# Fitting a nanobody to a LuxR-type domain

The surface this nanobody covers is part helix and part loop, mixing charged and hydrophobic side chains. It belongs to our target, an HTH luxR-type domain-containing protein from Bacteroidota, possibly just one domain of it.

Target sequence: MKKDTKWENITERELEVLDLLSRGYNSKAIAEQLFISPNTVEFHRRQLLKKTESRNIAELIGNAYRQGIL

Starting nanobody: QVQLVESGGGLVQAGGSLRLSCAASGFDLFLYTVGWYRQAPGKEREFVAAIRTIGGITYYADSVKGRFTISRDNAKNTVYLQMNSLKPEDTAVYYCAVVRAREPPSVSAALYWGQGTQVTVSS

Every structure and outcome here is a model's prediction, untested by experiment. Numbering runs sequentially along each chain, without an antibody scheme. Each trial makes replacements in the nanobody and is compared with the parent, the best design so far.

## The CDR1 and CDR3 loops

Q: The starting design has no reliable pose, so R100 in CDR3 has no contacts to assign. Could R100N cost the binder some of its grip?

A: Yes, the predicted grip loosens, and the parent stays. The variant's pose is uncertain too, so contacts cannot explain the loss.

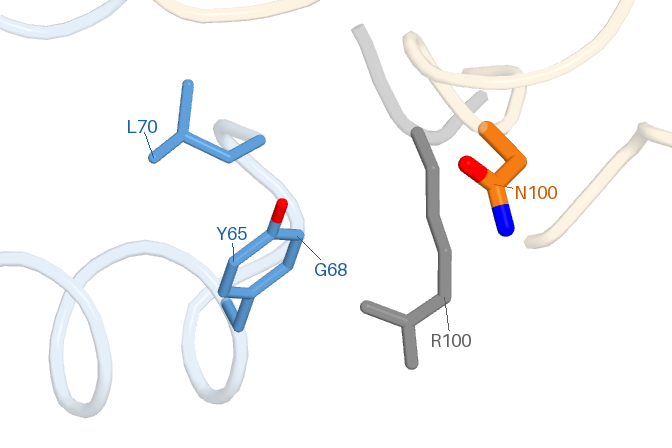
R100N near target Y65, G68 and L70, with the old side chain gray, the new one orange and target residues blue. Throughout, dashed lines are the polar contacts of just the one model drawn; a bond that most other predictions lack is treated as absent in the text.

Q: D28 in CDR1 also lacks dependable contacts. Does D28P make the association less stable?

A: No, the modelled association becomes more stable, and this is the new parent. A credible pose emerges, with P28 against target E8. Proline may help by stiffening the loop and removing a negative charge beside that glutamate.

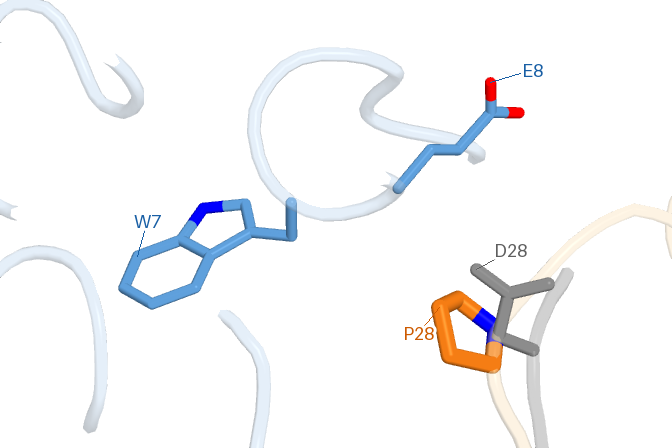
D28P beside target W7 and E8.

Q: P28 rests on target E8, and L111 in CDR3 on target M1. Is binding impaired by P28I+L111V?

A: Yes, it is predicted to be impaired, and the pose becomes uncertain. A more flexible CDR1 or a shorter reach toward target M1 could be responsible. Neither replacement is kept.

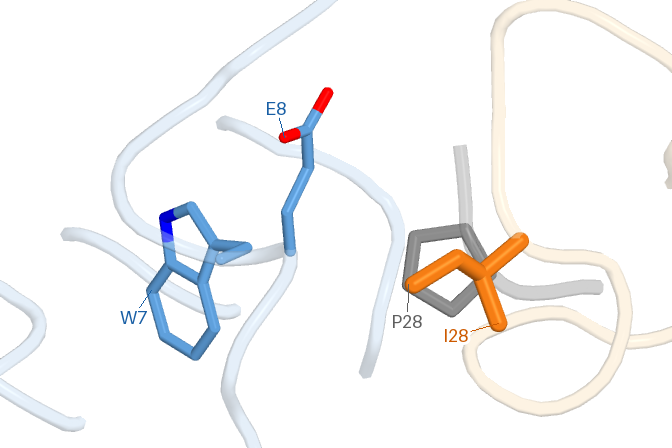
P28I beside target W7 and E8.

Q: F30 in CDR1 lies against target T11, E12 and L15, while V99 in CDR3 makes no consistent contact. Is F30L+V99R a tighter or a looser binder than the parent?

A: Much tighter, by prediction, and both replacements carry forward. L30 touches only target E12, and R99 has no regular partner. Binder R100 now meets target L70 and hydrogen-bonds to its backbone. Binder A101 shifts its backbone hydrogen bond from target G68 to I69, while binder N74 loses its bond to target E12. CDR3 may be better seated, though neither replacement can take sole credit.

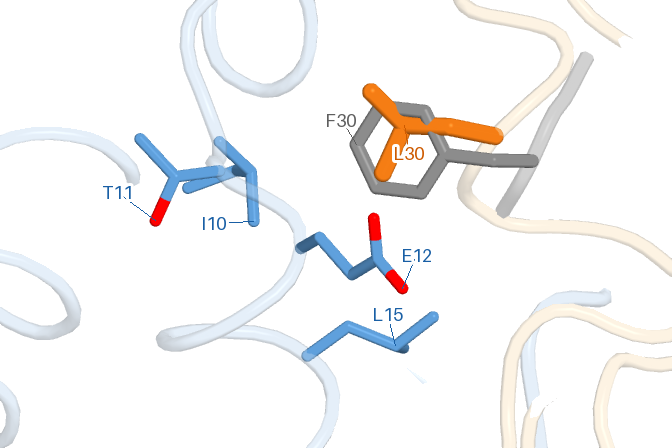
F30L with target I10, T11, E12 and L15.

## CDR3, CDR2 and their neighbors

Q: R100 lies along target G68 and L70, hydrogen-bonding to the latter's backbone. If R100V were made, would binding suffer?

A: Yes, predicted binding would suffer badly, with no trustworthy pose left, so the parent stands. Valine cannot donate a side-chain hydrogen bond. Since the polar asparagine also lost ground, arginine's length and charge probably matter.

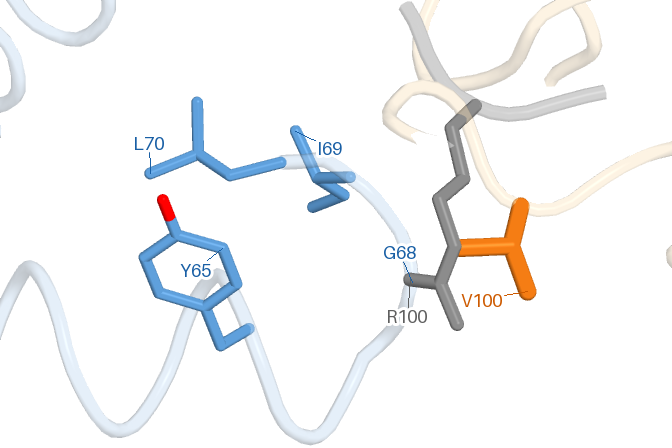
R100V near target Y65, G68, I69 and L70.

Q: T53 in CDR2 touches target E12 and L15. R102 in CDR3 forms a salt bridge with target D19 and a hydrogen bond with S22, close to the target's like-charged R23. Gain, loss or no change from T53S+R102P?

A: A large predicted loss, with an uncertain pose, and the pair is dropped. Proline cannot form the salt bridge and may distort CDR3, while serine offers less packing surface. Their effects cannot be separated.

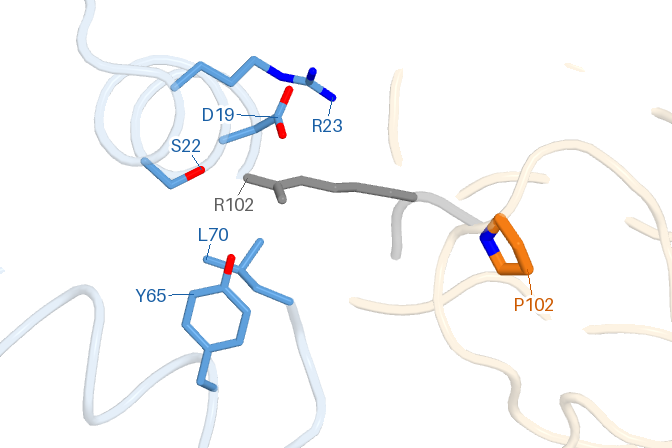
R102P, laid onto the parent's pose, near target D19, S22 and R23.

Q: I54 in CDR2 sits against target L15 and D19, and R102 still pairs with target D19 and S22. Could I54V+R102G cost the binder some grip?

A: Yes, the computed grip loosens sharply and no convincing pose remains. The parent stays. Glycine removes the salt bridge and valine trims a packing side chain, so either could contribute.

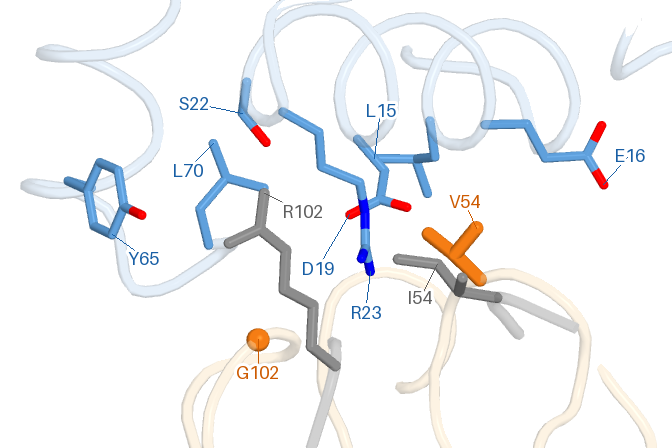
I54V+R102G with target L15, D19, S22 and R23.

Q: A101 in CDR3 touches target I69 and shares a backbone hydrogen bond with it. Does A101L make the association less stable?

A: No, it becomes more stable in the model, giving a new parent. L101 keeps the bond and reaches target L15, probably covering hydrophobic surface that alanine leaves open. Binder I54 also picks up target E16, and binder L111 meets target M1.

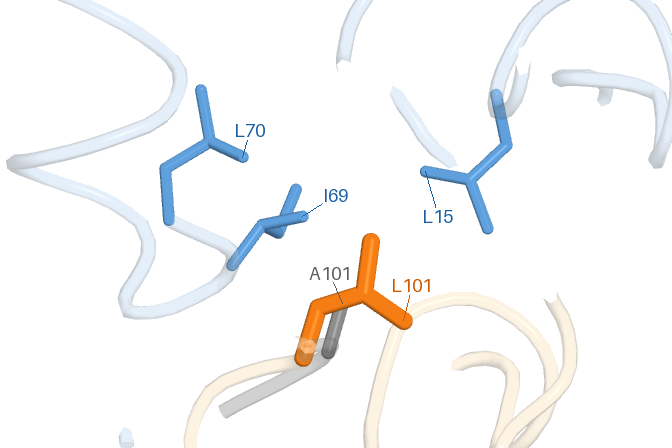
A101L with target L15, I69 and L70.

Q: G55 in CDR2 has no lasting contact, while L101 touches target L15 and bonds to the backbone of I69. Is binding impaired by G55Y+L101Y?

A: Yes, severely in the prediction, so neither is kept. Y55 hydrogen-bonds to target D19, and Y101 adds contact with D19 while retaining leucine's interactions. Binder L30 gains target E12, but binder T53 loses target L15 and binder Y112 loses target M1. Two bulky rings may push the loops out of place.

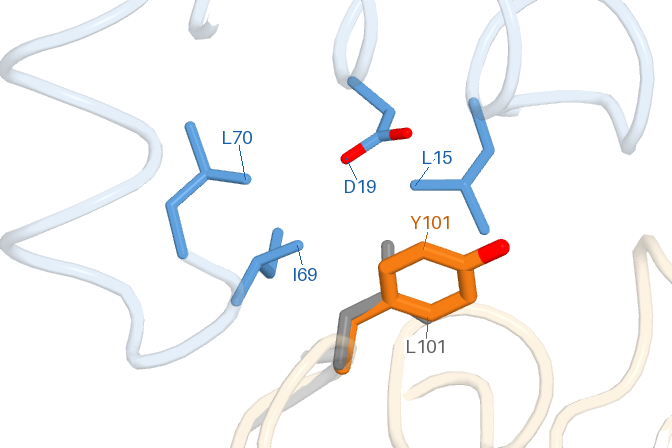
L101Y with target L15, D19, I69 and L70.

Q: I54 spans target L15, E16 and D19, and V98 in CDR3 touches target M1. Is I54H+V98F a tighter or a looser binder than the parent?

A: It is predicted to be far looser, without a reliable pose, and is discarded. Histidine may suit target L15 poorly, or phenylalanine may crowd the base of CDR3.

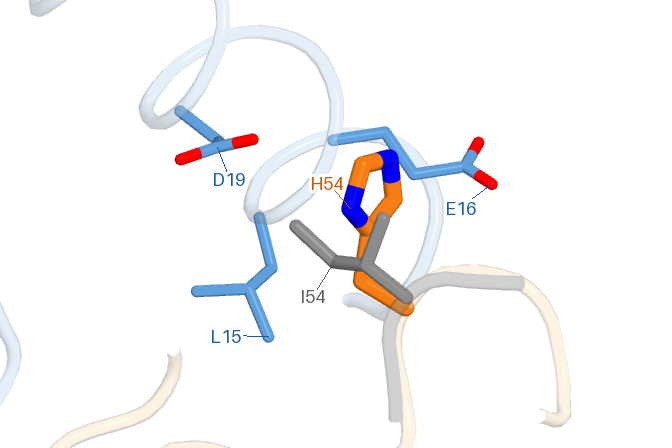
I54H near target L15, E16 and D19.

Q: P28 touches target E8, and R102 lies against target R23 while salt-bridging to D19. If P28V+R102Q were made, would binding suffer?

A: Yes, modelled binding would suffer greatly, and the parent remains. V28 still touches target E8. Q102 hydrogen-bonds to target D19 and S22 and touches L70, but the salt bridge is gone. Among other shifts, binder R52 approaches the like-charged target R23. Neutral hydrogen bonds may be a poor substitute for the charge pair, though the proline is lost too.

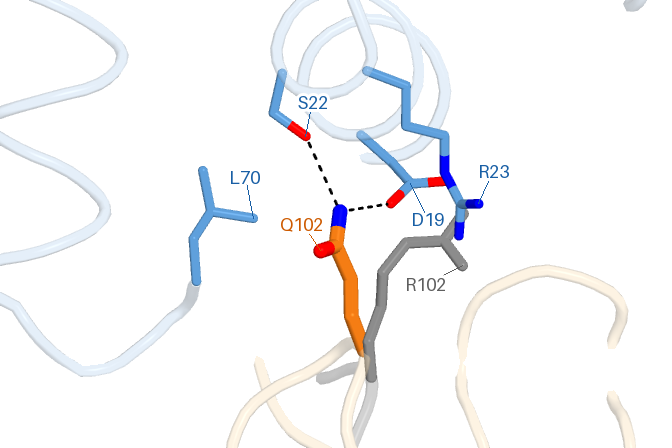
R102Q with target D19, S22, R23 and L70.

## Across the three loops

Q: Neither T33 in CDR1 nor S106 in CDR3 touches the target consistently. Gain, loss or no change from T33D+S106T?

A: A predicted gain, and both join the parent. Neither new side chain makes steady contact. Binder R100 and L101 gain packing on target I69, while binder L31 loses target W7 and L15, and binder T53 loses its firm contact with target E12. The benefit is presumably indirect; the contacts do not settle its cause.

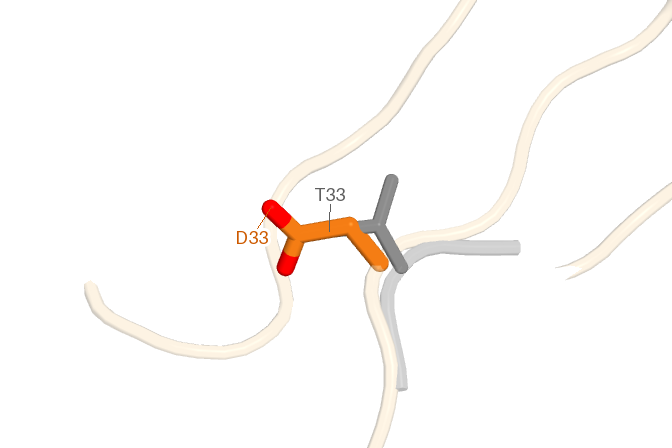
T33D, with no target residue close enough to draw.

Q: L101 rests on target L15 and I69, with a backbone bond to I69, while A110 in CDR3 has no steady partner. Could L101A+A110V cost the binder some grip?

A: Yes, the predicted grip loosens greatly, and the parent is retained. A101 touches only target L70, the backbone bond disappears, and V110 finds no partner. Binder R100 loses target G68 and I69, despite new contacts from binder L31 and R102. This fits leucine's earlier benefit, although A110V may share the blame.

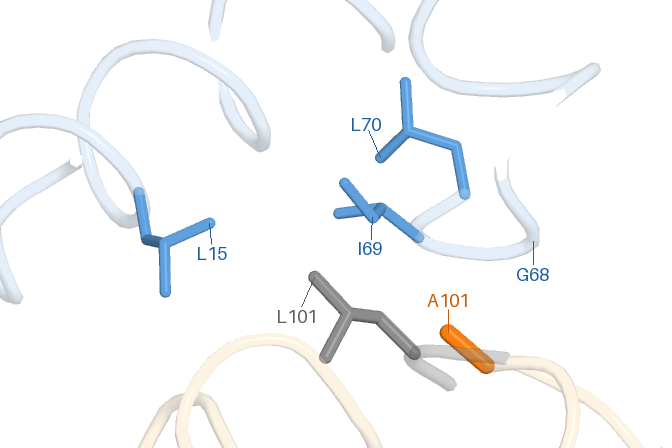
L101A with target L15, G68, I69 and L70.

Q: T53 only grazes target E12 and L15, while I54 lies on target L15, E16 and D19. Does T53I+I54H make the association less stable?

A: Yes, far less stable in the model, with no dependable pose, so both are dropped. I54H has now featured in two large losses, which casts suspicion on histidine without isolating it.

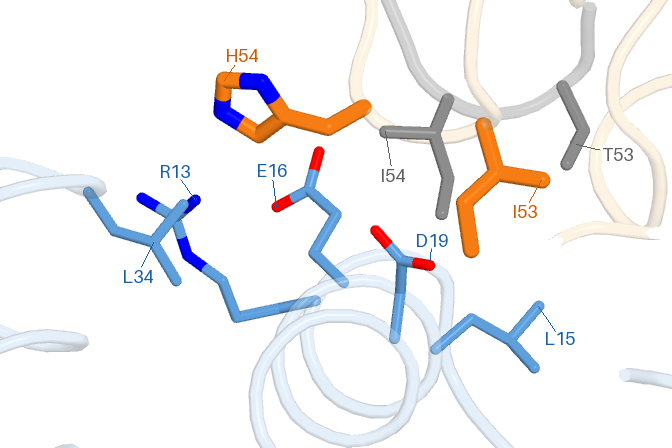
T53I+I54H near target R13, L15, E16 and D19.

Q: L30 in CDR1 now touches target L15. Is binding impaired by L30M?

A: No, predicted binding is about the same, and the parent keeps its leucine. M30 retains target L15 and adds E12. This position seems to accept either aliphatic side chain, with no clear reward for the extra contact.

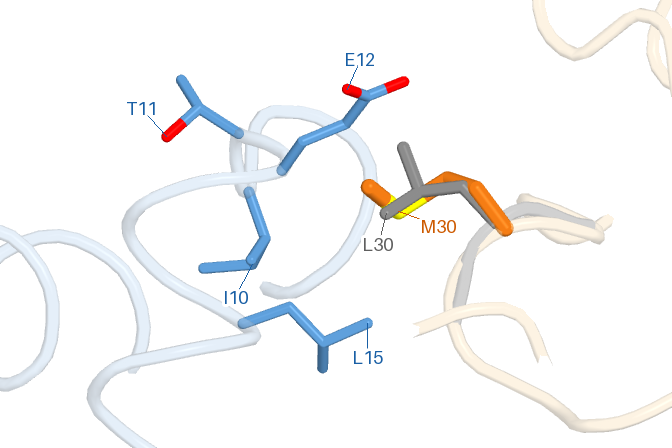
L30M with target I10, T11, E12 and L15.

Q: P28 still rests on target E8. Is P28V alone a tighter or a looser binder than the parent?

A: Looser, by prediction, so proline stays. V28 touches target E8 too, suggesting that proline's advantage lies in shaping the backbone. That also fits the results with aspartate and isoleucine here.

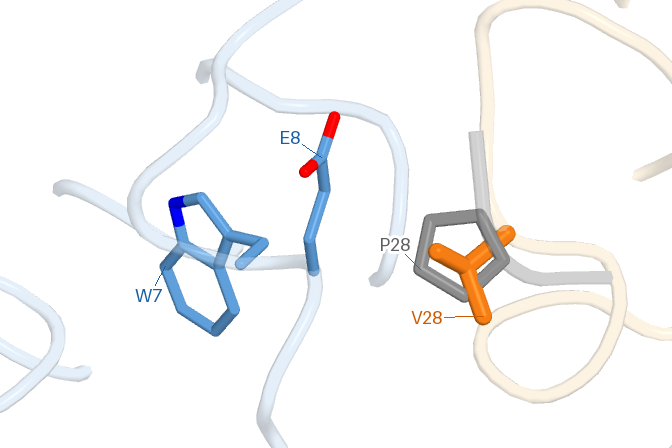
P28V beside target W7 and E8.

Q: L31 in CDR1 nestles against target I10 and I69. If L31I were made, would binding suffer?

A: Yes, computed binding would suffer heavily, and the parent stands. I31 keeps target I69 but trades I10 for L15. Binder L30 gains target T11, while binder V98, R100 and R102 lose packing on target M1, I69 and R23, respectively. Branching closer to the backbone may shift how the whole nanobody sits.

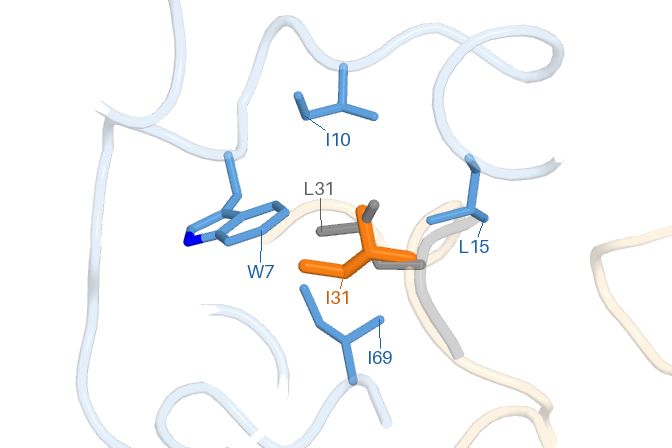
L31I with target W7, I10, L15 and I69.

## The whole interface

The best design carries D28P+F30L+T33D+V99R+A101L+S106T. It has a confidently modelled interface and is predicted to bind far better than the start.

Final nanobody: QVQLVESGGGLVQAGGSLRLSCAASGFPLLLYDVGWYRQAPGKEREFVAAIRTIGGITYYADSVKGRFTISRDNAKNTVYLQMNSLKPEDTAVYYCAVRRLREPPTVSAALYWGQGTQVTVSS

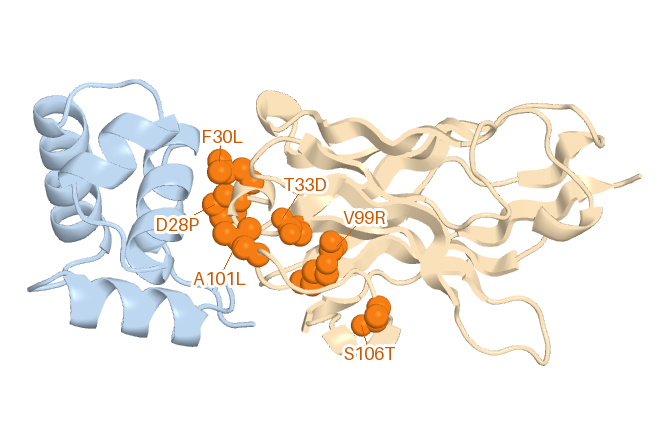
The final complex, with the target pale blue, the binder pale orange and side chains that differ from the start as orange spheres.

The predictions favor well-fitted aliphatic side chains over the target's hydrophobic I10, L15 and I69. That means leucine at binder 31 and 101, leucine or methionine at 30, and probably isoleucine at 54. Proline is preferred at binder 28, beside target E8.

They also favor arginine at binder 100, hydrogen-bonding to the backbone of target Y65 and L70, alongside the backbone bond from binder 101 to target I69. Arginine at binder 102 appears to suit target D19 and S22 despite nearby R23, though it is never replaced alone. Binder V2, F27, Y32, V98 and Y112 gather around target M1, with Y32 also bonding to the backbone of target Q67.

On this computed evidence, avoid shortening either of those arginines, putting isoleucine at binder 31, or giving up the proline. Be wary of rings at binder 54, 55, 98 and 101, each tried only in a pair, and of assuming that an added contact means a better fit.